Researcher: The target is galactoside O-acetyltransferase from Solidesulfovibrio: MPLPPVPRLLKALRSLLRFAAAHCPVHGVRVALLRRSGIHIGPRAYVNLGFVAVDGFRPGLVSIGEEASLAPGVALVGEASPNNSFLGRRYDVIRRAPVVISDGAWLGVNAVVLPGVTVGRGAIVGAGAVVTRDVPDFAIAAGVPARVIGDVRDRPKRGNDVR

The starting nanobody, numbered sequentially along its chain, is: QVQLVESGGGLVQAGGSLRLSCAASESIFSIYNMGWFRQAPGPEREFVATITRSSGSTYYRNSVKGRFTISRDNAKNTVYLQMNNMKPEDTAVYYCAAWSSSYDSYNLELLYWGQGTQVTVSS

Here is the predicted structure of the unmutated complex.
Amino acid sequence: MPLPPVPRLLKALRSLLRFAAAHCPVHGVRVALLRRSGIHIGPRAYVNLGFVAVDGFRPGLVSIGEEASLAPGVALVGEASPNNSFLGRRYDVIRRAPVVISDGAWLGVNAVVLPGVTVGRGAIVGAGAVVTRDVPDFAIAAGVPARVIGDVRDRPKRGNDVR
Amino acid sequence: QVQLVESGGGLVQAGGSLRLSCAASESIFSIYNMGWFRQAPGPEREFVATITRSSGSTYYRNSVKGRFTISRDNAKNTVYLQMNNMKPEDTAVYYCAAWSSSYDSYNLELLYWGQGTQVTVSS
Repeated sequence: MPLPPVPRLLKALRSLLRFAAAHCPVHGVRVALLRRSGIHIGPRAYVNLGFVAVDGFRPGLVSIGEEASLAPGVALVGEASPNNSFLGRRYDVIRRAPVVISDGAWLGVNAVVLPGVTVGRGAIVGAGAVVTRDVPDFAIAAGVPARVIGDVRDRPKRGNDVR
Repeated sequence: QVQLVESGGGLVQAGGSLRLSCAASESIFSIYNMGWFRQAPGPEREFVATITRSSGSTYYRNSVKGRFTISRDNAKNTVYLQMNNMKPEDTAVYYCAAWSSSYDSYNLELLYWGQGTQVTVSS
């Protein structure tokens, strides 16, 4: 069943909030603007400049967990739609599904997460990765398409690990 | 055709509790992430909670964290949302959703919705 279209006024408002966030150098204000635009962002998450959410301005398609760290240029795609292309009229090519970045996950510069993917708690996504499948908790994923290449829990701990 | 069935909605006083259930077909439950969304009168659907298929990891909208708990019973192919300390702002139609845990070019239907169940919290 298709979701109803986003009302034009709300879409315009959310678009303006995202524009303002994209040009705001103060992190706390940037995150507040992104939250108002329909992105769920948990406490103490860090969302760098260059962040892009592709969600058709629908609340709930993109969620960022507590203490997650998104490096510059990260793109979270909850809705892939060809907009004006004839492909959308002729073929079933629109993809819409939640993207969830779980608590403590770290996404490297320019990582891309596709519709329906959950990046697990404490997972690491390598720079430039295109994540096409869920990344398990504490997994390290990299590449295009991203593949699990390790587990962060296998790395040496710092001395007094205070979590 | 009908792959997700919600139940358990109703009227509750502020501070009360309800438990929602979402029964899924085995084909959905075994391979898809599941979660709950809600839609208050007039506004659009918003995320509430998710539980991953692979690890059972859970994630919550911040406004419900500590009050709501999502869980699953693999034997019954059912996902639950336990809603405690409910507030008037929790009033909404609650939808169960299921979506693919992996994105590829051969699976274009990534998201299924239930029919929704009304939850009303009176002050």

Modeller: All structures and effects on binding here are a model's predictions, not measurements.

Researcher: The first round is T52L, in CDR2, where the binder's Thr52 rests against the target's Thr118. What happens?

Modeller: Predicted binding is essentially unchanged. Leucine rests on the same threonine, so the extra hydrocarbon apparently finds little more to cover. The starting design remains the parent, the best so far on which each round builds.

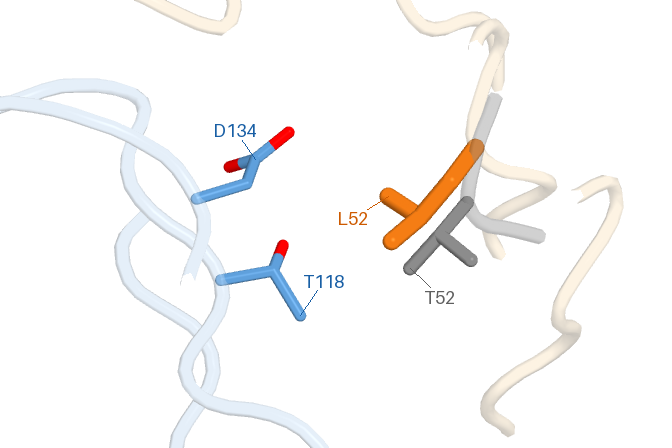
T52L is shown near the target's Thr118 and Asp134, with the old side chain gray, the new one orange and target residues blue. Only one of the repeated predictions is pictured each time, with dashes for its possible hydrogen bonds; the text goes by what most predictions agree on, which may be fewer bonds.

Researcher: What about N33Q in CDR1? Asn33 hydrogen-bonds to the target's Asp134.

Modeller: The mutation is computed to be neutral and is not kept. The longer amide bonds to the target's Thr118 instead, probably an even trade of one hydrogen bond for another.

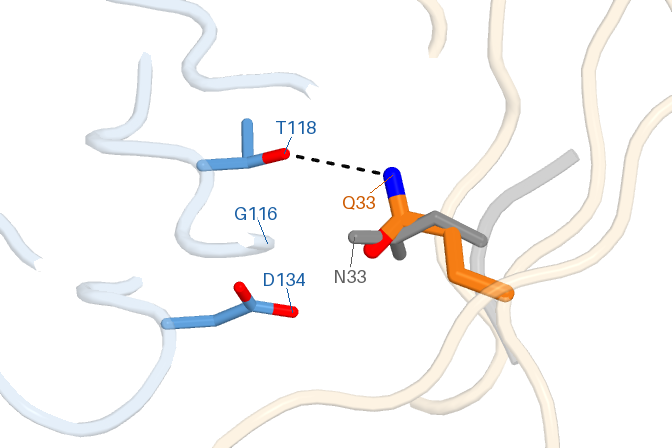
N33Q is shown with the target's Gly116, Thr118 and Asp134.

Researcher: Y59F removes a hydroxyl in CDR2, where Tyr59 lies against the target's His40, Ser63, Gly65 and Val100. How does it fare?

Modeller: It is a far better predicted binder and becomes the parent. Phe59 covers Ser63, Gly65, Val100 and Ser102 on the target, while the binder's Phe47 gains contact with His40. Burying a hydroxyl without a good partner is costly, so a bare ring may settle more easily here.

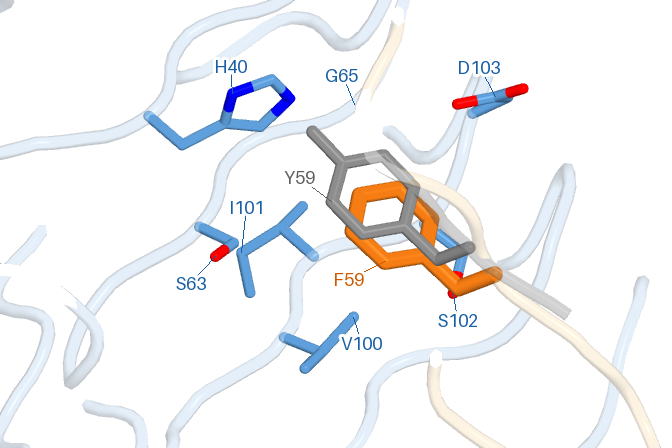
Y59F is shown with the target's His40, Ser63, Gly65, Val100 and Ser102.

Researcher: And S102P in CDR3? The binder's Ser102 only grazes the target's Thr132 and Arg133.

Modeller: That is predicted to destabilize the complex, so serine stays. Proline makes only faint contact with the target's Pro115. Its ring restricts the backbone and removes an amide hydrogen, which may not suit this loop.

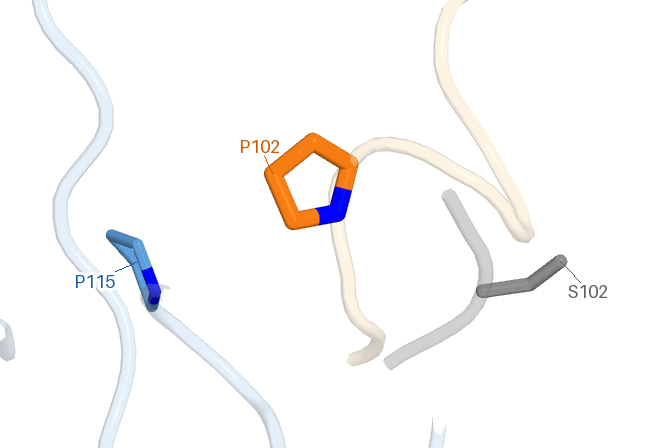
S102P is shown near the target's Pro115, with the old binder overlaid on the new pose.

Researcher: What does S102Q do to that same loosely touching serine?

Modeller: It makes no real difference to predicted binding, and the parent stands. Glutamine reaches the target's Arg95, but the binder's Trp99 loses its hydrogen bond to the backbone of target Gly116. Proline loses that bond too, so its penalty probably lies elsewhere.

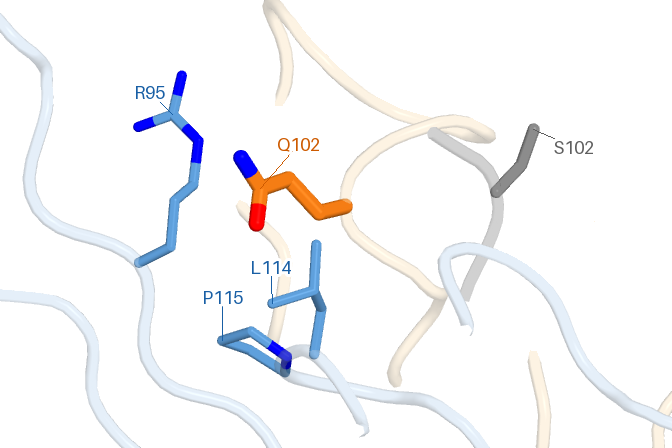
S102Q is shown with the target's Arg95, Leu114 and Pro115, with the old binder overlaid on the new pose.

Researcher: Asp104 in CDR3 forms a salt bridge with the target's Arg133. What comes of D104E?

Modeller: The result is a comparable predicted binder, which is set aside. Glutamate keeps the charge yet hardly reaches Arg133, suggesting that the bridge contributes little.

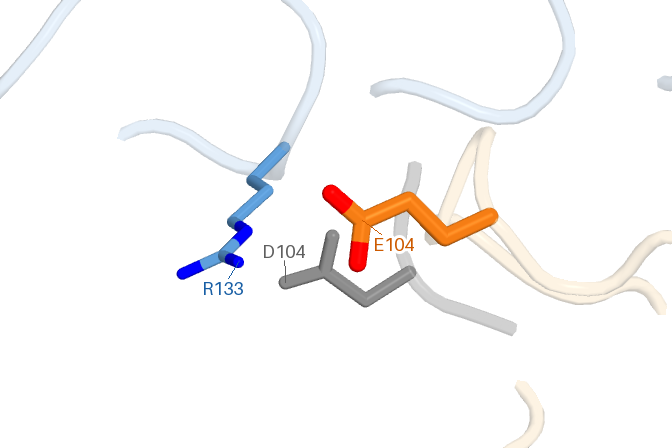
D104E is shown beside the target's Arg133.

Researcher: How about S101Q? Ser101 in CDR3 just brushes the target's Gly116, Val117, Thr132, Arg133 and Asp134.

Modeller: This is computed to be favorable and is carried forward. Gln101 lies against Val117 and Arg133 and hydrogen-bonds to Asp134, while the binder's Ser102 gains a backbone-to-backbone bond with target Pro115. Glutamine seems long enough to bridge a gap that serine leaves open.

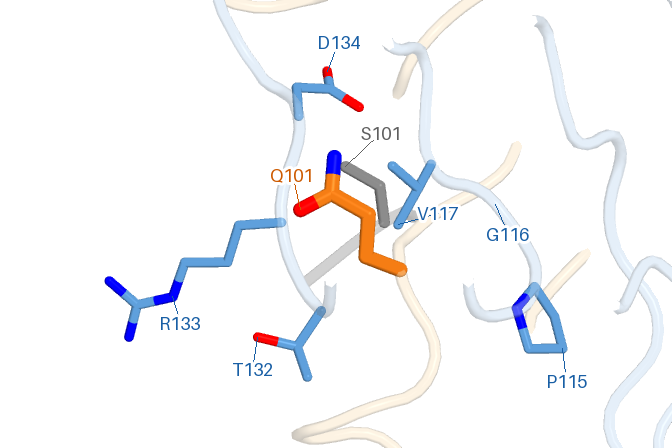
S101Q is shown with the target's Val117, Arg133, Asp134 and their neighbors.

Researcher: Now take F59Y/S105Q. Phe59 sits on the target patch around Val100, and Ser105 in CDR3 has a backbone hydrogen bond with target Arg95.

Modeller: The pair gives a much poorer predicted binder and is dropped. Tyrosine shifts toward the target's Thr118 and Gly120 and bonds to Asp137, which loses its bond with the binder's Ser57. Gln105 finds no lasting contact. Either mutation could contribute, and this round cannot separate them.

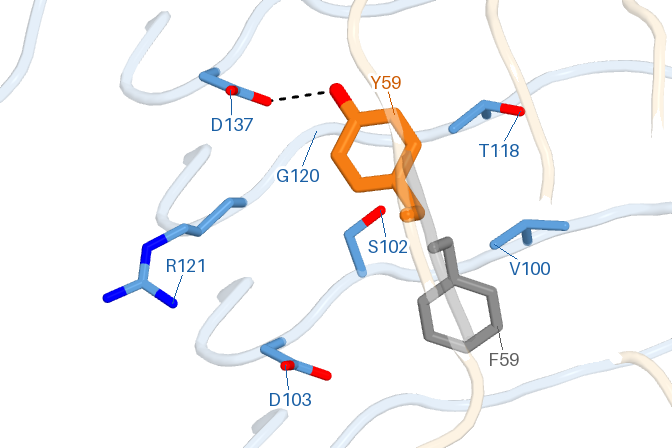
F59Y is shown with the target's Val100, Ser102, Thr118, Gly120 and Asp137.

Researcher: What of L111F in CDR3, where Leu111 touches the target's Pro98?

Modeller: It is computed to be unfavorable, and leucine stays. The ring touches more of the target: Leu3, Leu61, Arg96, Ala97 and Pro98. However, the binder's Gln101 loses Val117 and exchanges its Asp134 hydrogen bond for one to that residue's backbone. The added bulk may nudge CDR3 out of position.

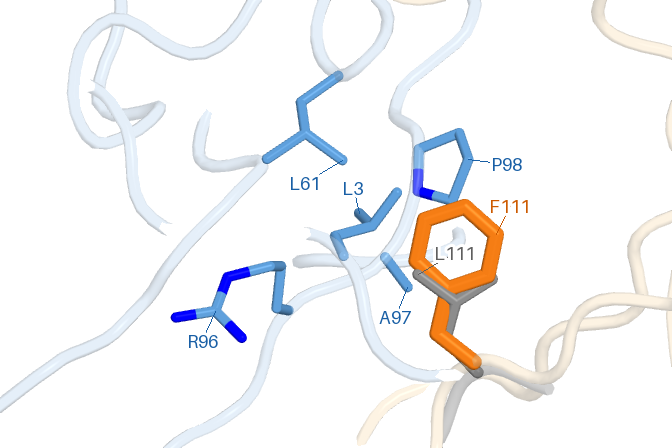
L111F is shown with the target's Leu3, Leu61, Arg96, Ala97 and Pro98.

Researcher: S100G/L108R changes two CDR3 residues. Ser100 skims the target's Ala97, Pro115 and Gly116, and Leu108 skims its Arg95. What is the effect?

Modeller: Together they are predicted to stabilize the complex, making this the new parent. Gly100 remains in light contact, Arg108 makes a backbone hydrogen bond with Arg95, and the binder's Ser102 now leans on Arg95 too. Glycine's flexibility might help the loop settle, but neither mutation can be credited alone.

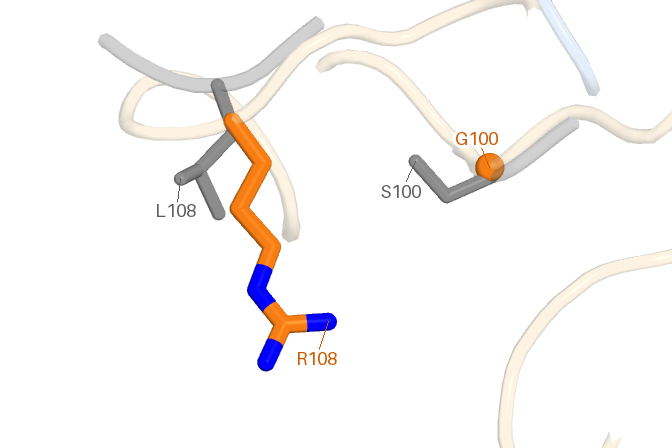
S100G/L108R is shown, with no target residue near enough to draw.

Researcher: What about D104Y? Asp104 now lies against the target's Arg133 as well as pairing with its charge.

Modeller: Predicted binding stays level, and aspartate is retained. Tyrosine touches and hydrogen-bonds to both Thr132 and Arg133 on the target, perhaps just making up for the salt bridge.

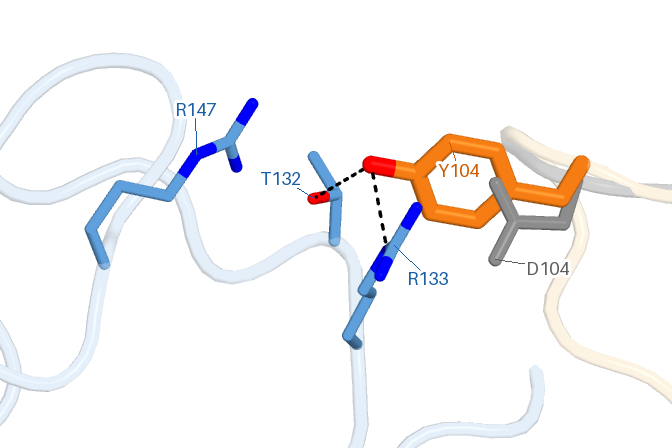
D104Y is shown with the target's Thr132, Arg133 and Arg147.

Researcher: And F59Y alone? Phe59 contacts the target's His40, Ser63, Gly65, Val100 and Ser102.

Modeller: It is a poorer predicted binder, so phenylalanine stays. Tyrosine again bonds to the target's Asp137, leaving His40, Ser63 and Gly65, and the binder's Phe47 also lets go of His40. The hydroxyl seems to draw the ring off its patch, at a cost the new bond does not repay.

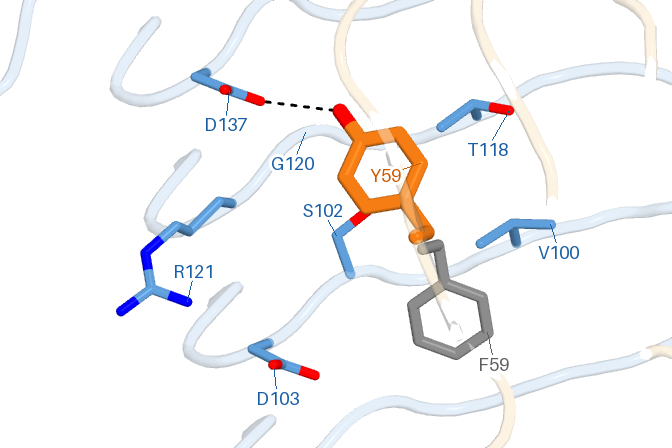
F59Y is shown with the target's Val100, Ser102, Thr118, Gly120 and Asp137.

Researcher: How does F59L/S105W do? It replaces that ring on the Val100 patch and the serine with the backbone bond to target Arg95.

Modeller: The combination is predicted to destabilize the complex greatly and is discarded. Leu59 keeps only the target's Ser63 and Val100, while Trp105 rests on Arg95 without the hydrogen bond. Reduced coverage and a disturbed CDR3 are both plausible causes.

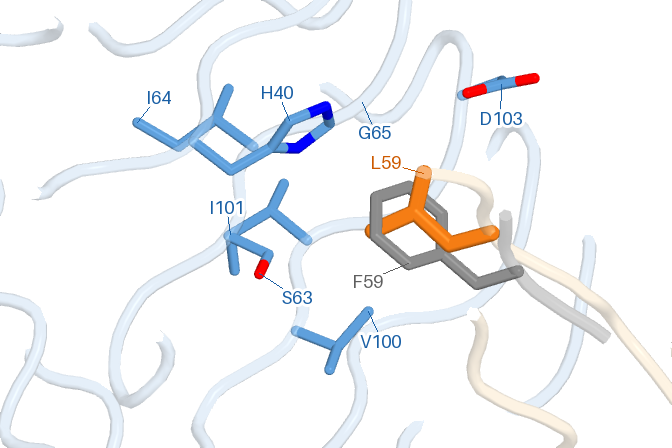
F59L is shown with the target's His40, Ser63, Gly65 and Val100.

Researcher: What about S57A/D104H? Ser57 in CDR2 hydrogen-bonds to the target's Asp137, and Asp104 pairs with its Arg133.

Modeller: The pair is computed to be about neutral and is not adopted. Alanine scarcely touches Asp137, while histidine lies against Thr132 and Arg133 and bonds to Thr132. Either the original polar links matter little or the new contacts offset their loss.

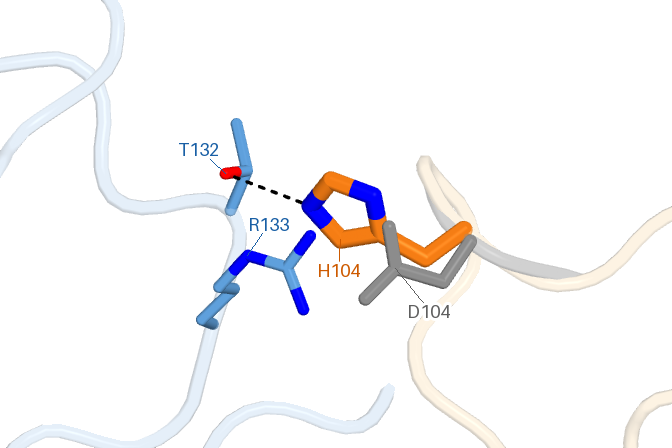
D104H is shown with the target's Thr132 and Arg133.

Researcher: Consider D104N/L110F. Besides Asp104's bridge to Arg133, this affects Leu110 in CDR3, which covers the target's Arg95, Arg96 and Ala97.

Modeller: Predicted stability hardly moves, so the parent holds. Asn104 has no persistent contact. Phe110 keeps leucine's partners and adds the target's Pro115, but the binder's Ser102 loses both Pro115 and Arg95. The ring may simply take over space its neighbor was using.

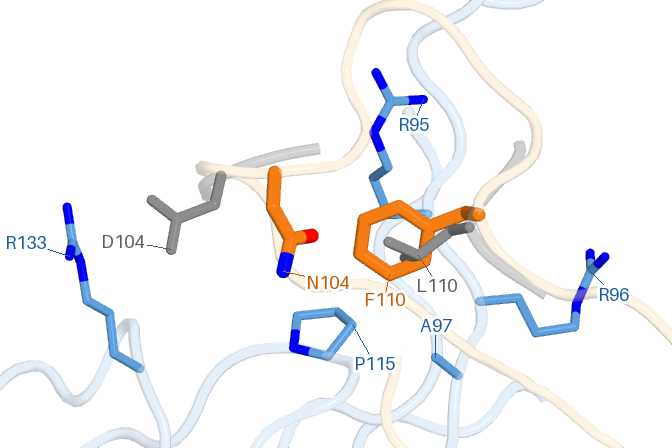
D104N/L110F is shown with the target's Arg95, Arg96, Ala97, Pro115 and Arg133.

Researcher: And S102I? The binder's Ser102 touches the target's Arg95 and Pro115, with a backbone bond to the latter.

Modeller: It is neither a better nor a poorer predicted binder, and serine remains. Isoleucine keeps both neighbors and adds the target's Leu114, but lacks the backbone bond. Extra nonpolar contact may balance that loss.

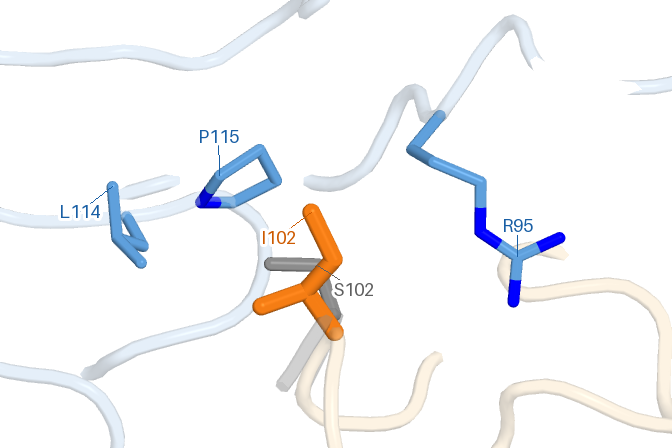
S102I is shown with the target's Arg95, Leu114 and Pro115.

Researcher: What does F59W do, given Phe59's contacts with the target's His40, Ser63, Gly65, Val100 and Ser102?

Modeller: It leaves predicted binding much the same and is not kept. Tryptophan holds all of those except Gly65, while the binder's Phe47 moves from His40 to the target's Pro98 and Val100. The patch appears to accept a larger aromatic face without rewarding it.

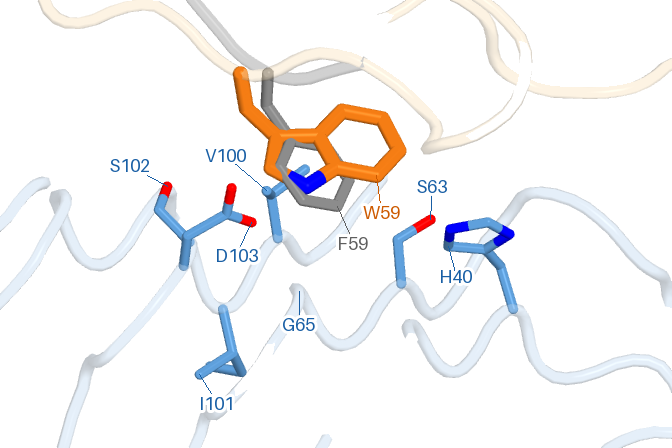
F59W is shown with the target's His40, Ser63, Gly65, Val100 and Ser102.

Researcher: Which design is best overall?

Modeller: The one carrying Y59F/S100G/S101Q/L108R, a far better predicted binder than the start, with a confidently modelled interface: QVQLVESGGGLVQAGGSLRLSCAASESIFSIYNMGWFRQAPGPEREFVATITRSSGSTFYRNSVKGRFTISRDNAKNTVYLQMNNMKPEDTAVYYCAAWGQSYDSYNRELLYWGQGTQVTVSS

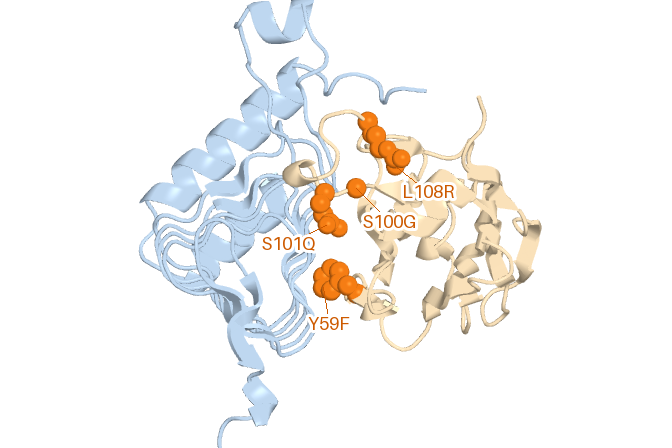
The final complex is shown with the target pale blue, the binder pale orange and the mutated side chains as orange spheres.

Researcher: So what does this target want from a binder?

Modeller: The predictions favor an aromatic ring without a hydroxyl at binder position 59, over the target's His40, Ser63, Gly65 and Val100. Phenylalanine serves, and tryptophan does about as well. They also favor glutamine at 101, reaching the target's Val117, Arg133 and Asp134, and Gly100 with Arg108 as a pair.

Around these, the binder's Trp99 and Leu110 cover the target surface near Ala97. In the framework, Phe37 and Phe47 add packing, Glu44 pairs with target Arg14, and Lys65 with target Glu66 and Asp103, though no round varies them. Binder positions 33, 52 and 104 tolerate the replacements tried without predicted gain.

The predictions argue against tyrosine at 59, proline at 102 and phenylalanine at 111. Both large predicted losses combine a change at 59 with replacing Ser105, so keeping that serine is prudent, although its own role is unresolved. Extra contacts alone are a poor guide, especially when they come at the expense of existing ones.